# Designing a minibinder against a bacterial PadR domain

The target, a bacterial PadR transcription regulator N-terminal domain-containing protein: MGKKVEPLTESYFYILLCLANGPNHGYGIMQRTKELSAGEVKIGSGTMYGATGNMTKKGWIVESKGSTEDSDRRRMYELTEEGREILDTEIRRLRRLLADAEEVLEGK

The starting design, a 65-residue minibinder: SLSEEEKEELMEEFEEFKEEFLENNGGDEELKKMFEAAFDDMIFLDADEFAEMFEEMKEEFLAMQ

This is the structural model for those sequences.
């Protein structure tokens, strides 16, 4: 039984989401976030690379292992098992919030 | 669109901005790692993309002061 983890910021949510189906690099995550959100969420450059640093320290993502010996290889990130659990937990939280709103508004 | 020579000039400007920002913020090691991660990603962008991203980054970082 995990204790409460604070909700993710939108930036952290989209970073994890953009890594759900495979490795990606920082610029690619920023572009995909813009695409997925129809331009409503834009991850700033400082936020992007600060977040990858923090997420790495938390054990939520790792850098791709195969790129360390090639100076031309792009820095890629992957979700860890813990990172996937963080994402899944946030998705369940959001589903609950949506369900509660729909119940109150009777639009569902 | 910007040339490769102009991108190289922007890369030099990036290093200058990084050095100055780090000096003004106590040489913070985490900030240094953040700049390095950003640069490692940005060198794969074309010149126009590099310039756009660098300008956005400068605005963001200066707003934190």
């Amino acid at each position: 039984m995990g204790k409460k983890v604070e909700p993710l910021t939108e930036s952290y949510f989209y970073i994890l989401l953009c890594l759900a189906n495979g490795p990606n690099h920082g610029y690619g995550i920023m572009q995909r976030t813009k695409e997925l959100s129809a331009g409503e969420v834009k991850i700033g450059s400082g936020t992007m690379y600060g977040a990858t640093g923090n997420m790495t320290k938390k054990g939520w993502i790792v850098e791709s292992k195969g790129s360390t010996e090639d100076s031309d290889r792009r820095r890629m990130y992957e979700l860890t098992e813990e990172g996937r659990e963080i994402l899944d937990t946030e998705i369940r939280r959001l589903r609950r919030l949506l369900a509660d709103a729909e119940e109150v508004l009777e639009g569902k | 669109s910007l040339s490769e020579e102009e991108k190289e000039e922007l890369m030099e400007e990036f290093e200058e901005f990084k050095e100055e920002f780090l000096e003004n913020n106590g040489g913070d090691e985490e900030l240094k790692k953040m700049f390095e991660a950003a640069f490692d990603d940005m060198i794969f962008l074309d010149a126009d993309e590099f310039a756009e991203m660098f300008e956005e980054m400068k605005e963001e970082f200066l707003a934190m002061q």

The target site comprised a helix bearing G26, Y27 and M30, another running from S45 through Y49 to K57, and a charged loop containing D72, R73, R74 and R75. The binder met it mainly with its second and third helices.

All structures and outcomes here were computed, and none was measured. Each variant was compared with the template, meaning the best design up to that point. Below, residues belong to the binder unless marked as the target's.

## 1. F44→Y

F44→Y was predicted to be affinity-neutral. Near the end of the second helix, F44 had rested against target D72, R73 and R74. Tyrosine, which adds a hydroxyl to the same ring, kept only the arginine at target position 74, apparently at little cost. The template kept F44.

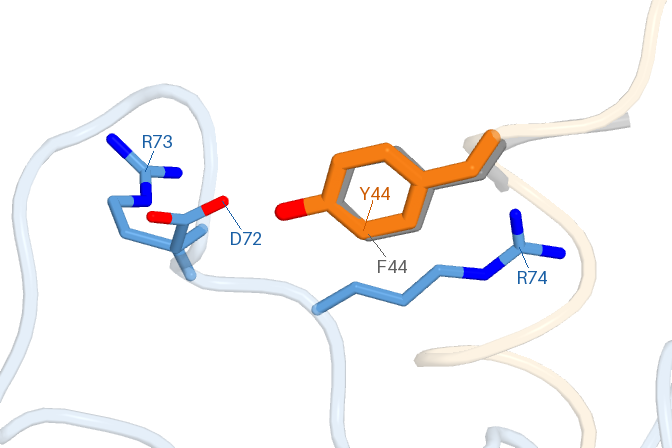
F44→Y beside target D72, R73 and R74, with the old side chain gray, the new one orange and target residues blue. In every panel, a dashed line is a polar contact in that particular model; some don't hold up in repeat predictions, and the text doesn't count them.

## 2. M53→Q

Swapped into the template, M53→Q did not appreciably alter predicted binding. This third-helix methionine had nestled among target Y27, M30 and Y49. Glutamine kept the Y27 contact and hydrogen-bonded to target S45, while D41 lost its bond to the target G26 backbone. The new polar contact may have offset these losses. The template was unchanged.

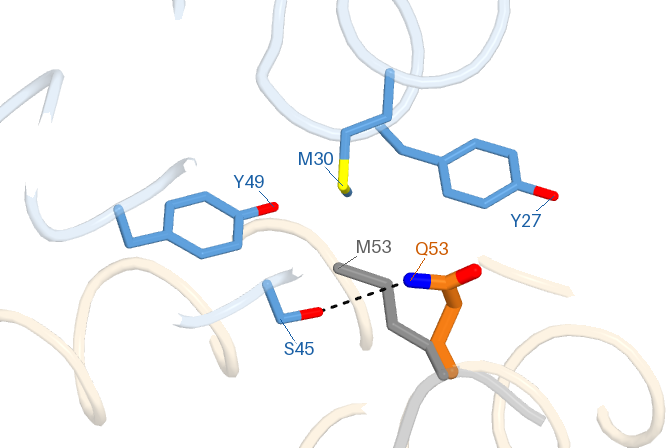
M53→Q with target Y27, M30, S45 and Y49.

## 3. M53→I

Next came M53→I, which left modelled binding about the same. The shorter, branched isoleucine retained target Y27 but not M30 or Y49. The backbones of residues 53 and 57 bonded to target S45, and M57 reached target Y49, suggesting that a neighbor could compensate. M53 stayed.

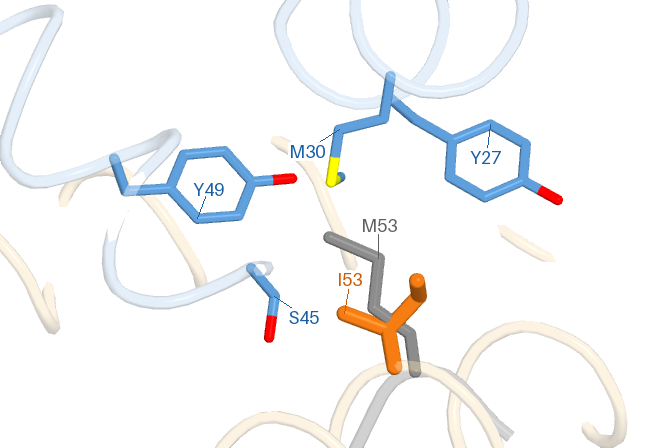
M53→I with target Y27, M30, S45 and Y49.

## 4. D41→P

The prediction for D41→P was strongly affinity-reducing, and no reliable complex emerged. From the second helix, D41 had hydrogen-bonded to target Y49 and the backbone of target G26 and Y27, and formed a salt bridge with target R74. Proline lacks the carboxylate and also disrupts helices, so either effect could have been responsible. It was discarded.

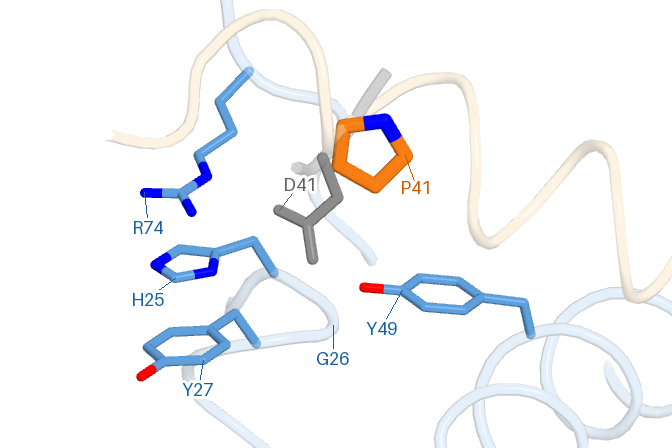
D41→P, laid onto the earlier pose, with target G26, Y27, Y49 and R74.

## 5. F44→P

In the template, F44→P impaired predicted binding. Proline touched only R74 of the target loop. D40 and I43 picked up target R73, but D41 lost its contact with target G26 and its salt bridge to target R74. Replacing the ring with a helix breaker probably unsettled this region, and F44 stayed.

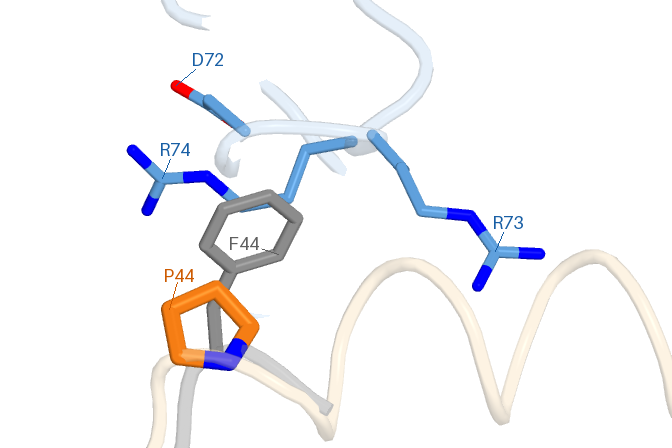
F44→P with target D72, R73 and R74.

## 6. F44→Y, E49→Q, M53→E and E56→D

Together, these substitutions hurt modelled binding. Y44 bonded to the target R73 backbone, E53 traded target M30 and Y49 for a bond to target S45, and Q49 and D56 only grazed the target. D41 again lost its salt bridge. A charge beside a hydrophobic patch may have been costly at position 53, but its effect was not isolated. The set was dropped.

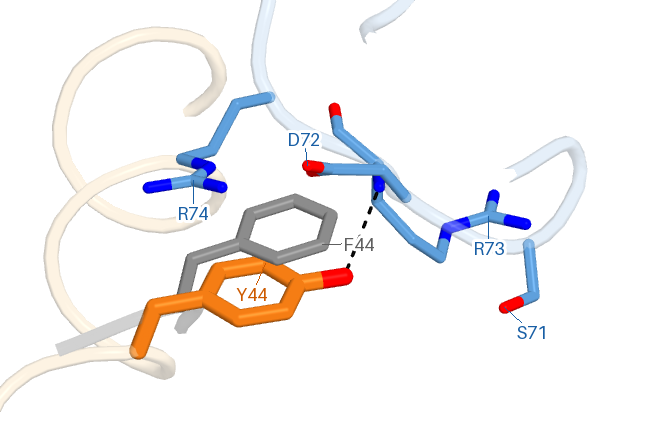
F44→Y with target S71, D72, R73 and R74.

## 7. F44→L

F44→L was computed to be sharply affinity-reducing and was rejected. Leucine kept only target R74, as the tolerated tyrosine had, but here D41 also lost its salt bridge to that arginine. An aromatic ring may help hold the arginine in place. The contacts did not explain why leucine fared worse than proline.

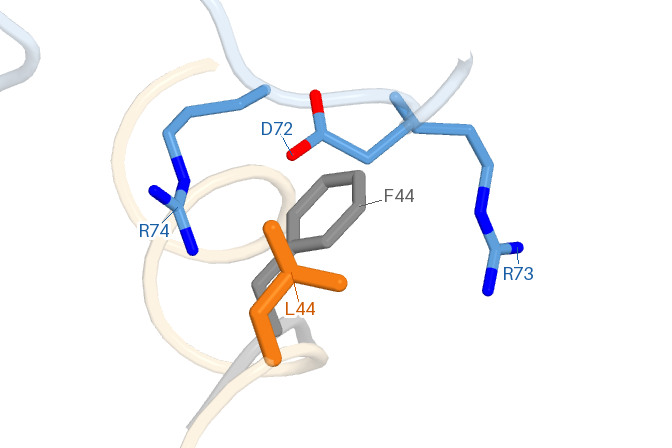
F44→L with target D72, R73 and R74.

## 8. E56→S

Introducing E56→S boosted predicted binding. The third-helix glutamate had made no lasting target contact, whereas serine hydrogen-bonded to the target S45 backbone. The M53 backbone also bonded to that residue, although M34 lost target G46 and G50. A short hydroxyl side chain plausibly let the helix settle closer. This variant became the template.

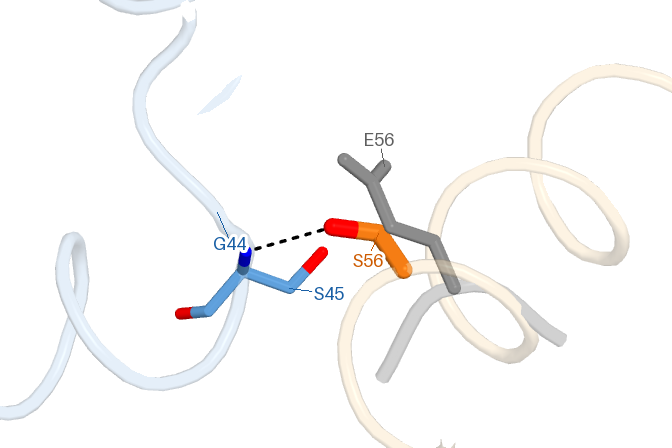
E56→S with target G44 and S45.

## 9. A37→E, F44→E, M53→S and E60→S

This combination badly hurt predicted binding, leaving no dependable pose. It put a charge where A37 had met target Y49 and R75, removed the ring at 44, shortened residue 53, and took away the glutamate that bonded to the backbone of target S45, G46 and T47. No single cause could be assigned, and nothing was kept.

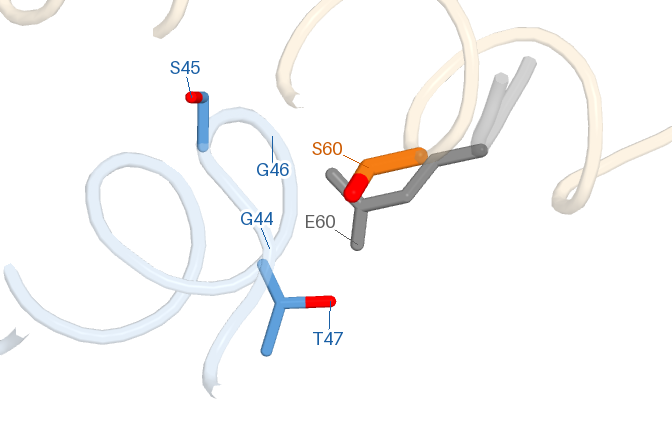
E60→S, laid onto the earlier pose, with target G44, S45, G46 and T47.

## 10. E60→S

On its own, E60→S was affinity-reducing in the model. E60, in the third helix, had capped the start of a target helix, where exposed backbone NH groups favor a carboxylate, and had also bonded to the target T47 side chain. Serine kept only the bond to target G46. Gains elsewhere apparently could not replace that network, so E60 stayed.

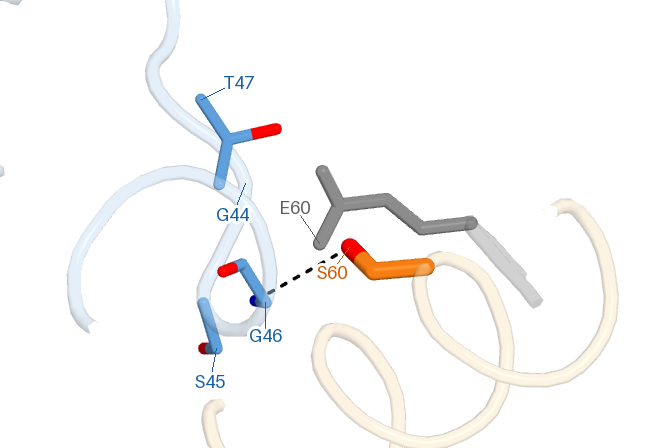
E60→S with target G44, S45, G46 and T47.

## 11. M34→T

Placed in the template, M34→T strengthened predicted binding and was carried forward. Both methionine and threonine lay against target Y49 from the second helix, so the contacts did not explain the gain. A compact side chain may simply have fitted this flat, glycine-rich surface better.

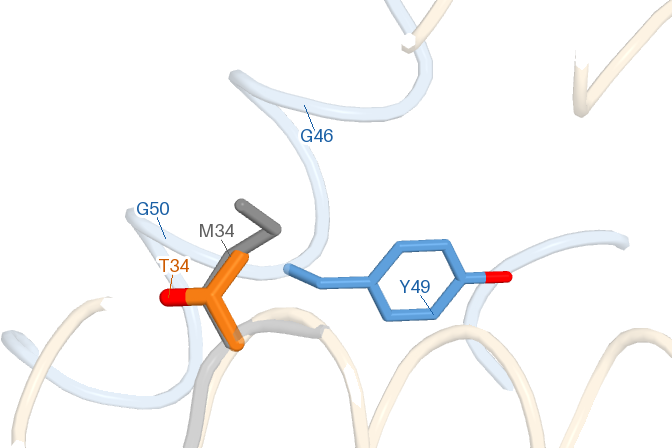
M34→T with target G46, Y49 and G50.

## 12. D41→M, F44→E, M53→S and M57→H

These changes severely hurt modelled binding, and no convincing complex formed. Methionine could not reproduce D41's polar network, glutamate removed the ring beside target R74, and the other substitutions replaced methionines touching target S45. The damage could not be apportioned, and the template stood.

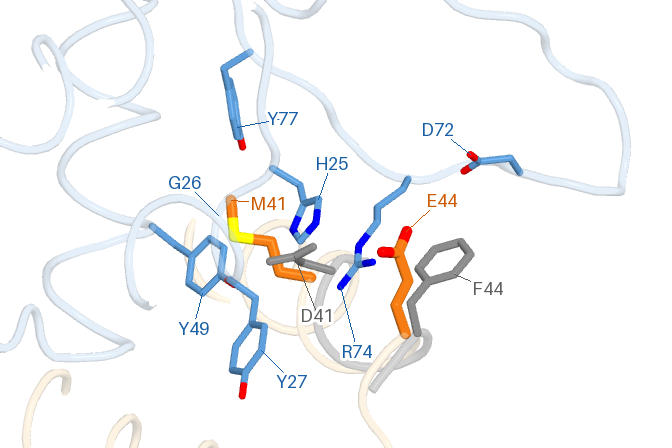
D41→M and F44→E, laid onto the earlier pose, with target G26, Y27, Y49, D72 and R74.

## 13. E30→D, F44→Y, M53→A and M57→F

The computed verdict on this set was strongly affinity-reducing. D30 kept the salt bridge to target K57, Y44 bonded to the target loop's backbone, and F57 still touched target S45. However, A53 only brushed target Y27, giving up methionine's wider contacts, and E49 lost hold of that tyrosine. Hollowing out this patch was a plausible cause, though not an isolated one. The variant was dropped.

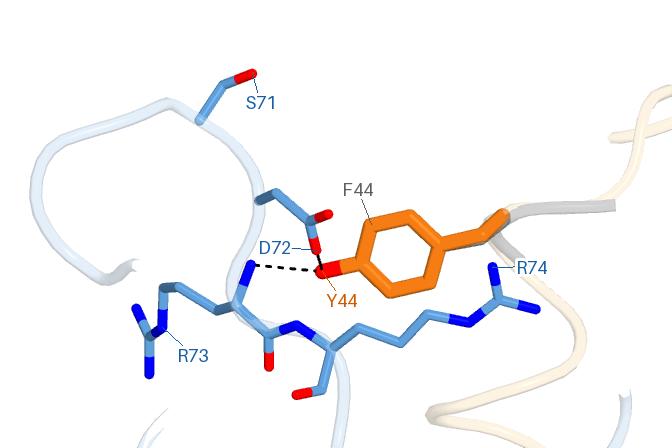
F44→Y with target S71, D72, R73 and R74.

## 14. E30→D, M42→L, F44→Y and E49→Q

Swapped in together, these substitutions boosted predicted binding and gave a new template. L42, in the second helix, reached target Y49, where methionine had made no lasting contact. Y44 bonded to the target R74 backbone, while D30 and Q49 preserved the links to target K57 and Y27. T34 gained target G50, and M53 lost target Y49.

No substitution could be credited alone. Because E30→D and F44→Y also appeared in variant 13, suspicion there shifted toward M53→A and M57→F.

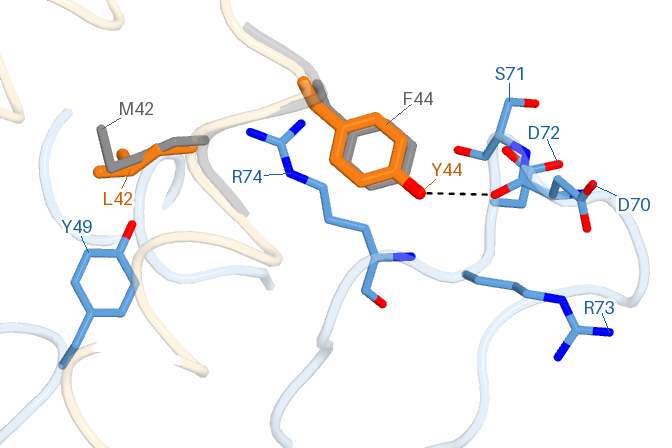
F44→Y and M42→L with target Y49, D72, R73 and R74.

## 15. S56→Y

Then came S56→Y, which hurt modelled binding. Tyrosine lost serine's bond to the target S45 backbone and scarcely met that residue. Its hydroxyl probably sat too far from the helix to serve the same purpose. S56 stayed.

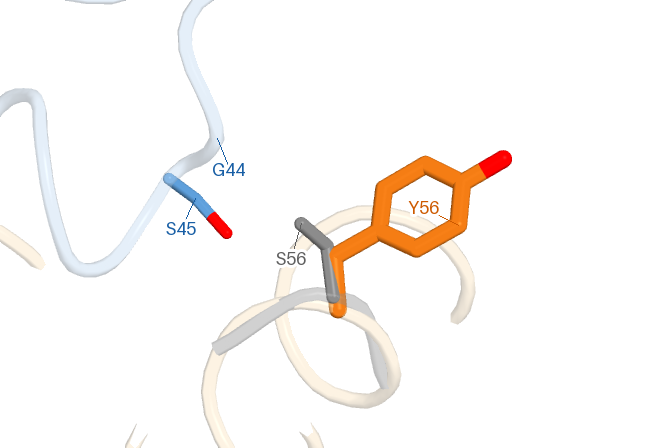
S56→Y with target G44 and S45.

## 16. F61→I

F61→I was predicted to be severely affinity-reducing and was rejected. The third-helix ring had covered target G46, whose lack of a side chain allows close approach. Isoleucine made no lasting contact. Farther away, D41 lost its bonds to target R74 and D40 stopped resting against target R75, suggesting a wider shift.

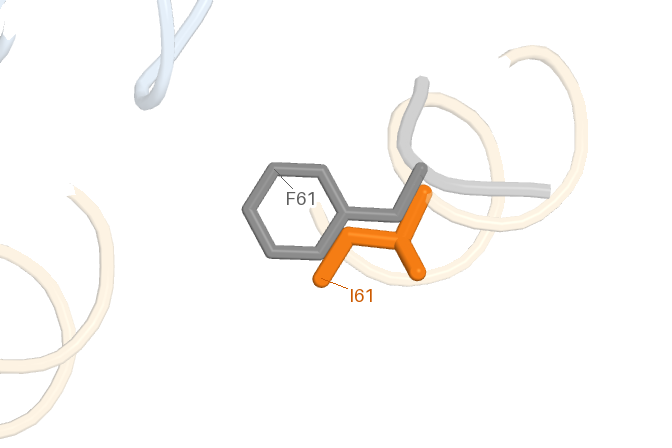
F61→I, with the old binder laid onto the new pose and no target residue close enough to draw.

## 17. A38→S, L45→F, S56→W and E60→I

In the template, this group greatly impaired predicted binding and gave no trustworthy pose. It made A38 polar beside target Y49, enlarged loop residue L45 beside target Y27, and removed the hydrogen-bonding side chains at 56 and 60. Variants 10 and 15 made those last changes plausible culprits, without proving it. None was kept.

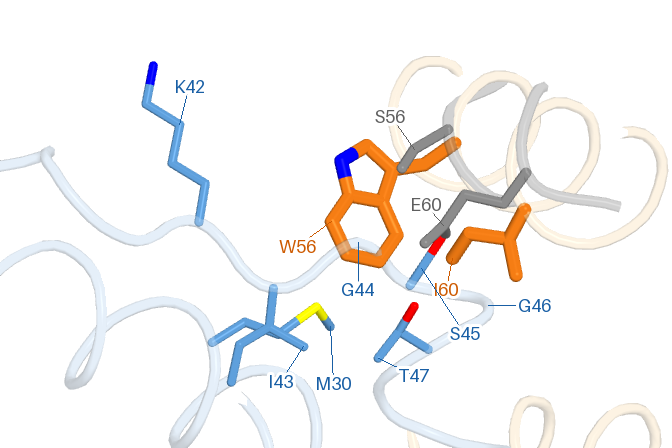
E60→I and S56→W, laid onto the earlier pose, with target G44, S45, G46 and T47.

## 18. F61→L

As for F61→L, it left modelled binding essentially unchanged. Leucine lost target G46 just as isoleucine had, but the rest of the interface held. That contact alone therefore seemed dispensable, and isoleucine's penalty may have come from its β-branched shape, which suits helices less well. F61 stayed.

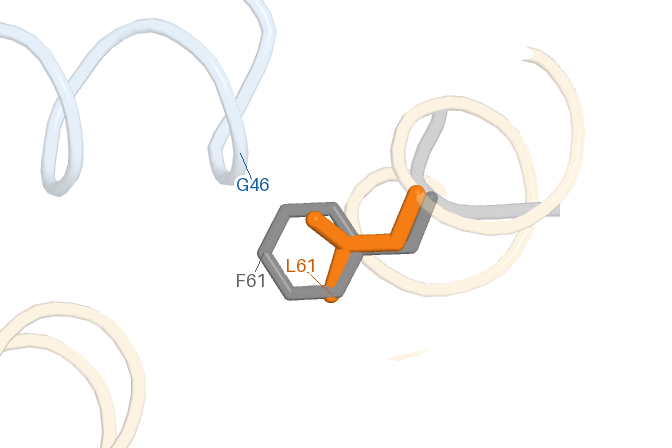
F61→L with target G46.

## 19. D41→Y, Y44→V, L45→K and M53→F

These substitutions were computed to be heavily affinity-reducing, with no reliable binding mode. They removed the central carboxylate and the ring beside target R74, and put a charge and a rigid ring next to target Y27. Any of these could have contributed, and the template was retained.

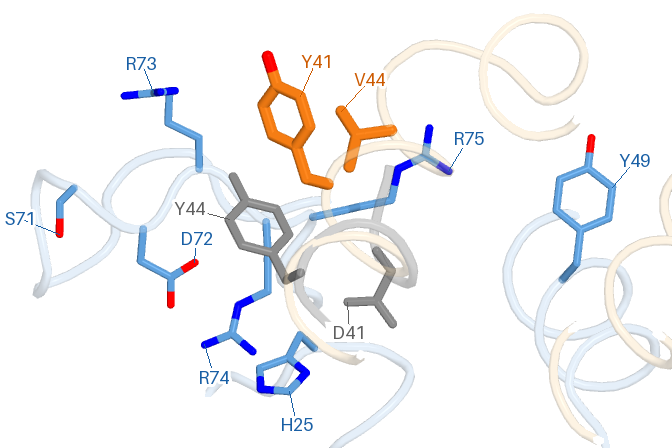
D41→Y and Y44→V with target Y49, R73, R74 and R75.

## What the predictions favored

The best design was variant 14, carrying E30→D, M34→T, M42→L, F44→Y, E49→Q and E56→S. It was predicted to bind far better than the start, with a confidently modelled interface.

Its sequence was: SLSEEEKEELMEEFEEFKEEFLENNGGDEDLKKTFEAAFDDLIYLDADQFAEMFESMKEEFLAMQ

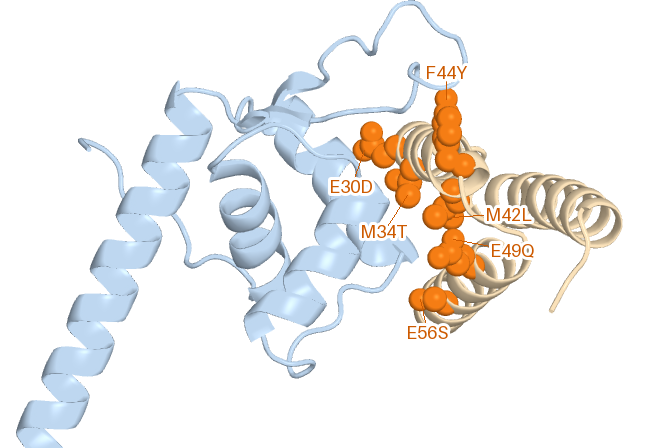
The final complex, with the target pale blue, the binder pale orange and side chains that differ from the start as orange spheres.

The predictions favored carboxylates at the starts of target helices: D41 at target G26 and Y27, where it also reached target Y49 and R74, and E60 at target S45 to T47. A small serine at 56 added a bond to the target backbone, while acidic residues at 30 and 40 paired with target K57 and R75.

Around target Y49, the favored design placed compact T34, A37 and A38, along with L42. Target Y27 was met by L45, Q49 and M53, and target R74 suited an aromatic ring at 44. Position 53 tolerated glutamine or isoleucine, and position 61 accepted phenylalanine or leucine.

The predictions argued against replacing D41 or E60, and against proline or leucine at 44, bulk at 56 and isoleucine at 61. Very small or charged residues at 53 were also suspect, although they were only tried alongside other substitutions.